Q: The design is a nanobody against a polyketide cyclase from Actinomycetes.

Target: MDPAVRAAIDAANKNDIAAFLGCFTEDGVVDDWGREFRGAKRIAEWSDNEFIGKQVSLDVTDVEERDGEIVVTAQVGGSGFNGPSHFSFRVDGDKVSRMTIRA

Starting binder: EVQLVESGGGLVQPGGSLRLSCAASGFTFDDYAMSWVRQAPGKGLEWVATIGYDGSIIDYVDSVKGRFTISRDNAKKSLYLQMNSLRAEDTAVYYCAKGALFLALKDSGYRGQGTLVTVSS

Predicted starting complex, target first:
């Protein structure tokens, strides 16, 4: 798995917002089911409300590359959950330029 | 305080249809993706469908594609699930859930009490 993607997932699993934001490029984007959050301030607000602030946990079950993106399949929210999430990452250099969340 | 109230469940024969509704309050409905999840007797929670905040991005679990339609009305703060061609395996309690990442509703404030759908001859 790409080191930048691993760093972002590890930061999320540690609930470490500073480390998570540091994984993104300056103009990095989170796309949460079509709602875009660009830049550290907007990503932090989204994450506090819907991601790290909710103490997300990602149990990675598959990693593949599609169309120049790294697609991580994870069970979100811990054991006993049905319904995986796909996190698609675009990497620019050693940082994430975009993380897209779909079912 | 997030509140979600599901309705529209009932007993229906195989091949029948039901329309589920969910009334939302206590949060800015228009800002969030919304989901339906279900729990069949003796089983864990299963994700059914999710709709993005403005309705433009939609996905379903494979077993309901082509039969179920998720929709939302942001003016009425309401989420819907049109269920057609119902099968016995669709029998479950159906829950409305805020967001997509917490589909299992681990946070107790993020789903309603559910509405029972029974598909039986």

How does it sit?

A: Numbering each chain sequentially, without an antibody scheme, binder A33, T50, I57, D59 and A100 surround target W33. In CDR3, L101 lies against target F51, F87 and I101, while the framework reaches target N82 and A103. All structures and binding outcomes here are computed, not measured.

Q: Does G to M at position 52 reduce the binder's predicted hold?

A: Yes, greatly. This CDR2 glycine only grazes target W33, and the variant has no reliable pose. There may be no room for a side chain. The starting design remains the incumbent, the best so far and the base for each variant.

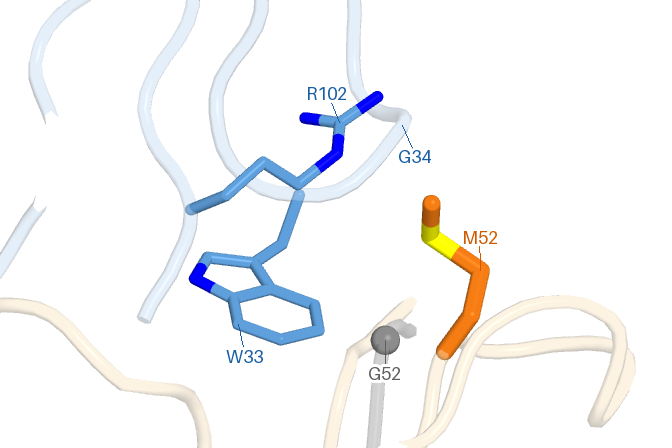
G to M at 52 near target W33, G34 and R102, with the old side chain gray, the new orange and the target's residues blue. Here and below, any dashes link polar atoms that lie close in one sampled model; a bond that most other predictions lack is treated as absent in the text.

Q: What would you expect from I to Y at position 57 with K to Y at 106?

A: Probably much weaker binding. In the incumbent, I57 in CDR2 rests on target W33 and R102, and K106 in CDR3 brushes target G77. With both tyrosines, no convincing placement emerges, and neither can be blamed alone.

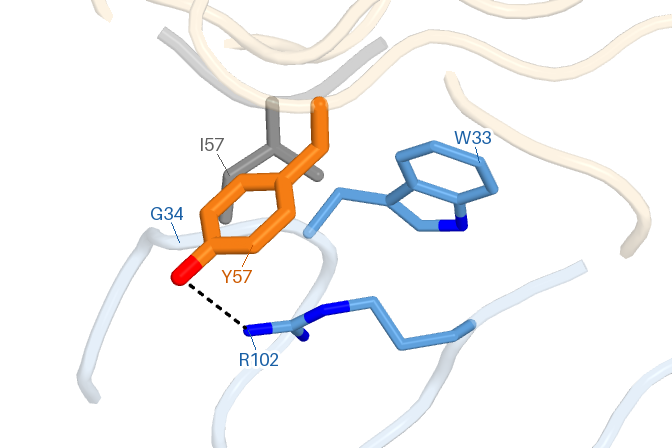
I to Y at 57, with target W33, G34 and R102.

Q: Does G to F at position 52 with F to Y at 102 compromise recognition?

A: Yes, predicted recognition suffers severely. Binder F102 starts against target V56, but the variant's pose is uncertain. This fits a dislike of bulk at 52, though the added hydroxyl at 102 may contribute.

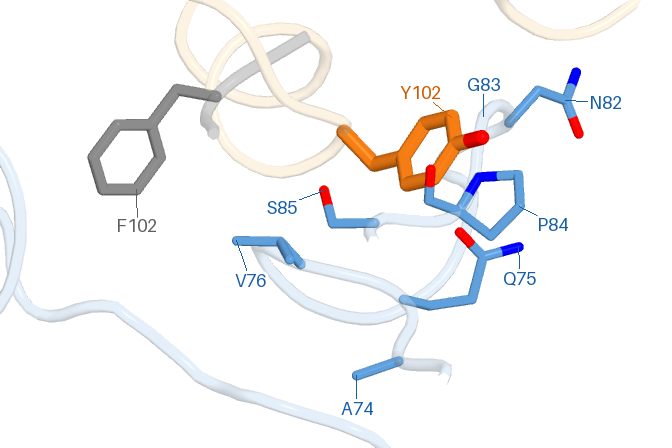
F to Y at 102, laid onto the earlier pose near target V76, N82 and S85.

Q: Does D to Y at position 31 with A to V at 33 lose or gain modelled affinity?

A: It loses modelled affinity. Both CDR1 contacts survive: the backbone hydrogen bond from 31 to target R35, and the packing of 33 against target W33. Elsewhere, binder Y32, L45 and Y110 lose interactions with target E50, N82 and K54 respectively, suggesting an indirect cost.

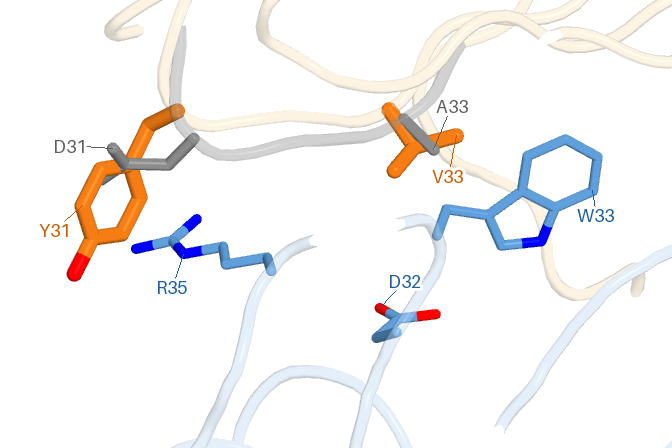
D to Y at 31 and A to V at 33, with target D32, W33 and R35.

Q: Does T to I at position 50 with D to F at 59 loosen the predicted hold?

A: Yes, sharply. Both original CDR2 residues touch target W33, and D59 also meets target A103. The greasier pair yields no dependable pose, even though tryptophan often welcomes hydrophobic neighbours.

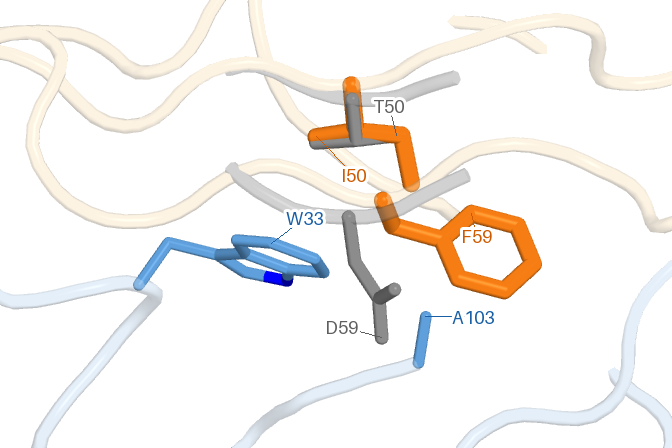
T to I at 50 and D to F at 59, with target W33 and A103.

Q: What should L to P at position 101 do to binding?

A: It is predicted to strengthen it, and this variant becomes the incumbent. Proline trades leucine's contacts with target F51, F87 and I101 for target W33. Binder F102 gains target G77, while Y110 loses its hydrogen bond to target K54. Proline's restricted backbone may favorably shape CDR3.

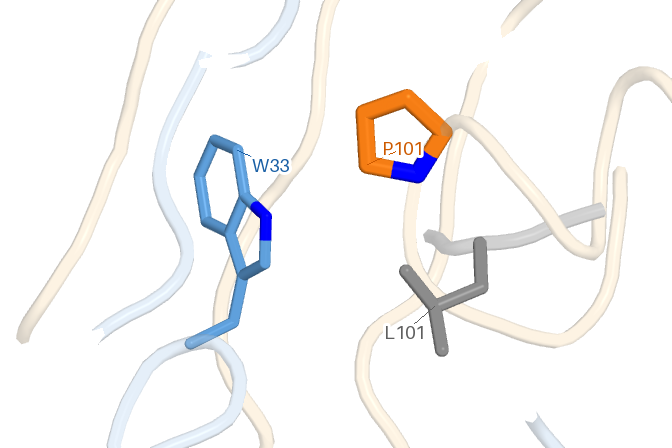
L to P at 101 beside target W33, with the old binder laid onto the new pose.

Q: Does T to V at position 50 impair recognition?

A: Yes, predicted recognition falls steeply. Both side chains touch target W33, so the contacts don't explain it. Valine is nearly threonine's shape, which suggests the hydroxyl matters.

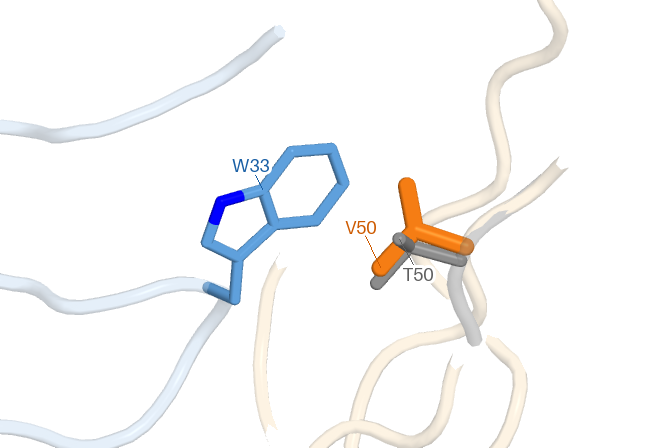
T to V at 50, with target W33.

Q: Is affinity expected to rise or fall with T to R at position 50 and F to I at 102?

A: It is expected to fall a long way. Binder T50 adjoins target W33, and the incumbent's F102 spans target K54, V56, V76 and G77. The variant lacks a trustworthy pose, perhaps through arginine's bulk, the missing ring, or both.

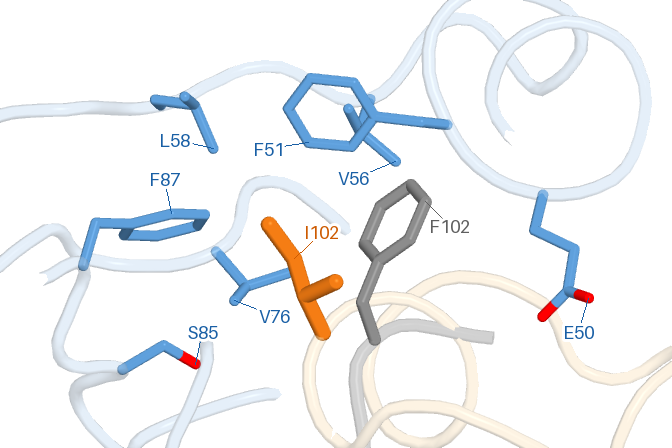
F to I at 102, with target F51, V56, V76 and F87.

Q: Does D to I at position 31 with L to K at 105 reduce the hold?

A: Yes, the modelled hold is reduced. I31 keeps the backbone bond to target R35 and adds packing there. In CDR3, leucine's contact with target F81 gives way to a lysine skimming target G77 to S79, plausibly a poor trade. Binder L45, A100 and F102 also shed contacts.

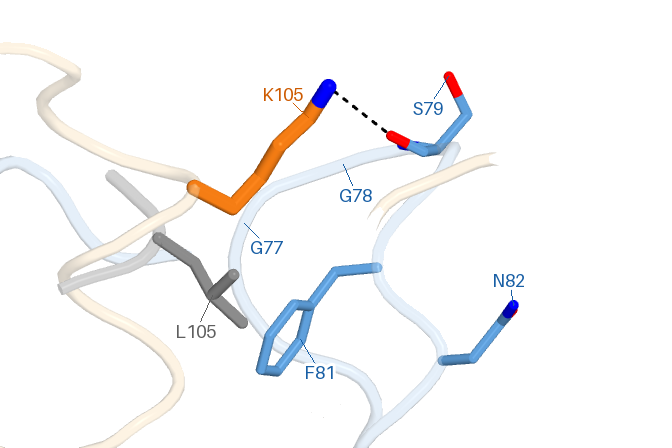
L to K at 105, with target G77, G78, S79 and F81.

Q: What do you expect of F to G at position 102 with L to A at 105?

A: Probably weaker binding. G102 scarcely reaches target V76, and A105 scarcely reaches target F81. The binder shifts, bringing its V37 and A97 against target F81, which apparently cannot replace the larger hydrophobic side chains.

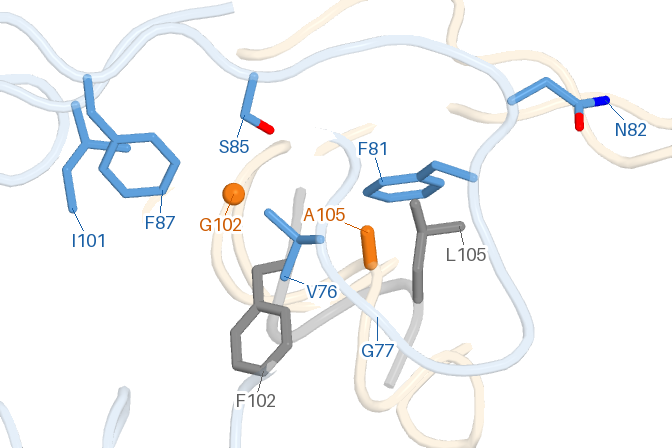
F to G at 102 and L to A at 105, with target V76, G77 and F81.

Q: Does I to T at position 57 compromise recognition?

A: Yes, predicted recognition declines. Threonine still meets target W33 and R102, though binder L45 loses its backbone bond to target N82. The smaller, more polar side chain may cover the tryptophan less well.

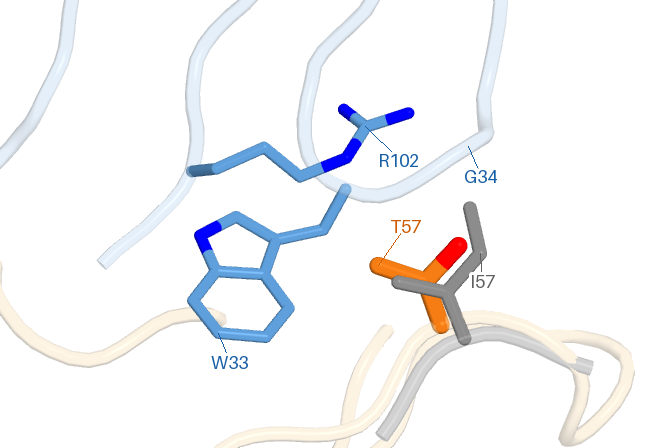
I to T at 57, with target W33, G34 and R102.

Q: Does L to Y at position 103 gain or lose predicted affinity against the incumbent?

A: It loses a great deal in the prediction. Leucine lies against target K54, whereas tyrosine leans on target E50 and hydrogen-bonds to its backbone. Target K54 also loses binder F102 and its salt bridge with binder D107, probably outweighing the new bond.

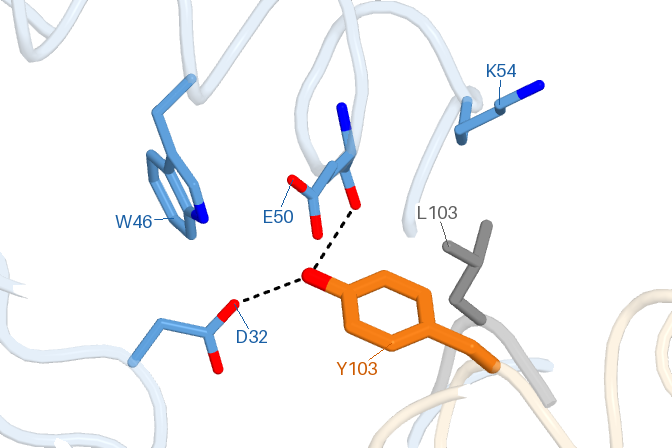
L to Y at 103, with target E50 and K54.

Q: Does I to N at position 57 with D to K at 59 weaken the computed hold?

A: Yes, drastically. The original pair covers target W33, R102 and A103, while the variant cannot be placed with confidence. Lost hydrophobic surface, reversed charge or both could be responsible.

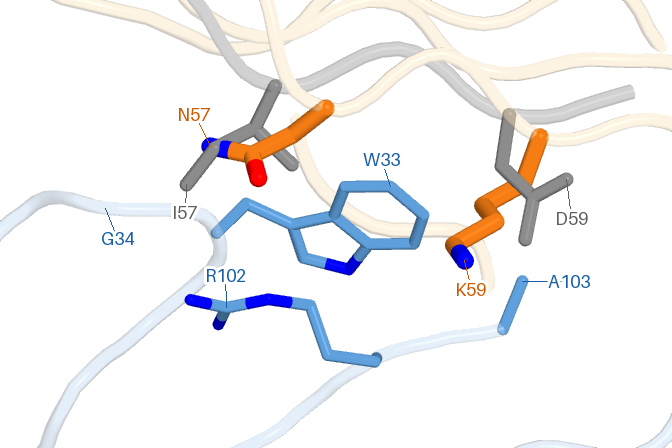
I to N at 57 and D to K at 59, with target W33, R102 and A103.

Q: How would you expect P to L at position 101 with L to F at 103 to affect binding?

A: Probably weaken it. The pose moves: L101 leaves target W33 for target F51 and I101, and F103 exchanges target K54 for target E50, F51, V56 and V76. Binder F102 loses target V76 and G77, and D107's salt bridge breaks. The two phenylalanines may compete for one patch.

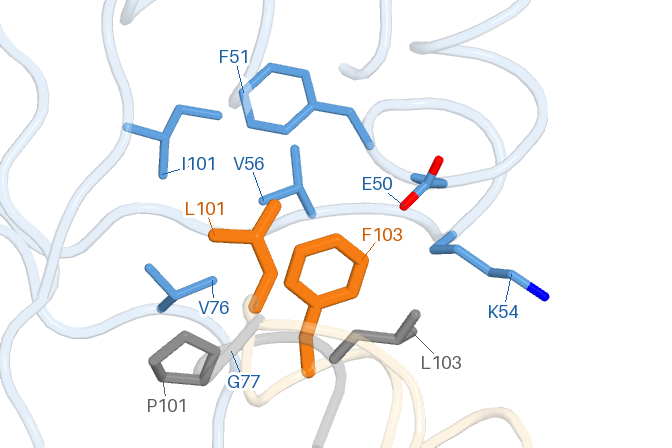
P to L at 101 and L to F at 103 near target F51, K54 and V76, with the old binder laid onto the new pose.

Q: Does A to I at position 33 with F to I at 102 harm recognition?

A: Yes, modelled recognition is far poorer. Binder I33 presses on target W33, which the incumbent's alanine only brushes, and I102 leaves the target's V56 patch for N82. In the shifted pose, binder D59, A100 and P101 all lose target W33, possibly through crowding.

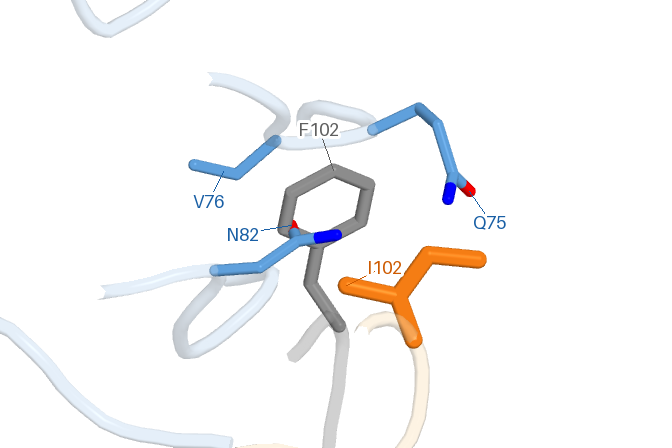
F to I at 102 near target Q75, V76 and N82, with the old binder laid onto the new pose.

Q: Does D to F at position 31 with Y to Q at 110 lose or gain predicted affinity?

A: It gains predicted affinity and becomes the incumbent. F31 keeps the backbone bond to target R35 and adds packing, as suits an aromatic ring beside arginine. Y110 only grazes target K54, and Q110 has no consistent partner. Neither edit earns sole credit. Binder L45's bond to target N82 disappears, so it seems dispensable.

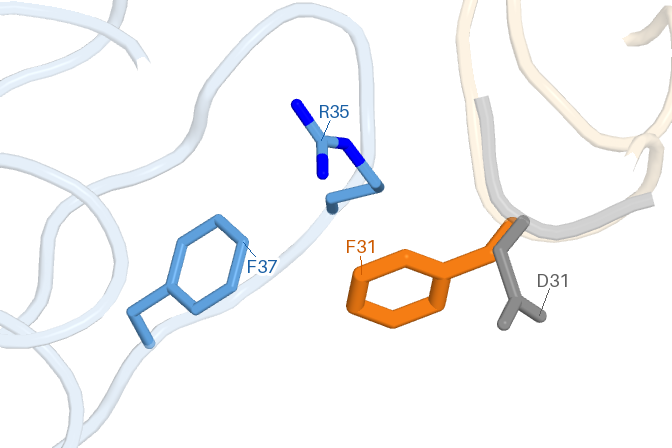
D to F at 31, with target R35 and F37.

Q: Which design comes out best overall?

A: The one carrying L to P at 101, D to F at 31 and Y to Q at 110. Its predicted binding is far better than the start's, with moderate confidence in the interface.

Final binder: EVQLVESGGGLVQPGGSLRLSCAASGFTFDFYAMSWVRQAPGKGLEWVATIGYDGSIIDYVDSVKGRFTISRDNAKKSLYLQMNSLRAEDTAVYYCAKGAPFLALKDSGQRGQGTLVTVSS

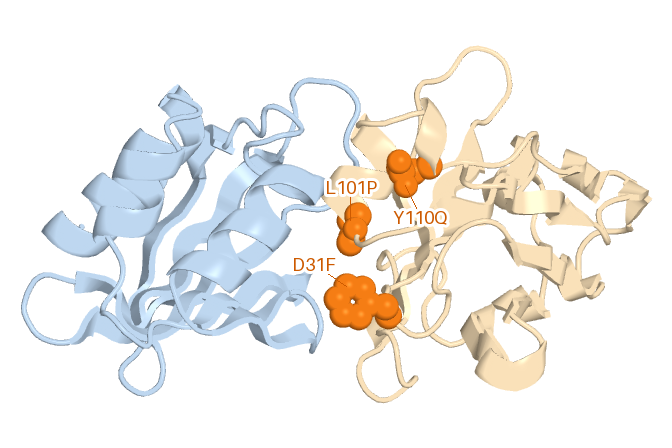
The final complex, target pale blue and binder pale orange, with side chains that differ from the start as orange spheres.

Q: What does this target want from a binder?

A: The predictions favor a close fit around target W33: threonine at binder position 50, isoleucine at 57 and proline at 101, with glycine kept at 52. Evidence from paired edits also supports retaining binder A33 and D59.

In CDR3, they favor hydrophobic F102 against target V56 and V76, L105 against target F81, and L103 with acidic D107 at target K54. In CDR1, phenylalanine at 31 beside target R35 is favored together with Q110, although tyrosine and isoleucine there lose ground in other pairings.

They disfavor added bulk at binder positions 33 and 52, removing the hydroxyl at 50, shrinking 102 and 105, and aromatic rings at 103 that abandon target K54.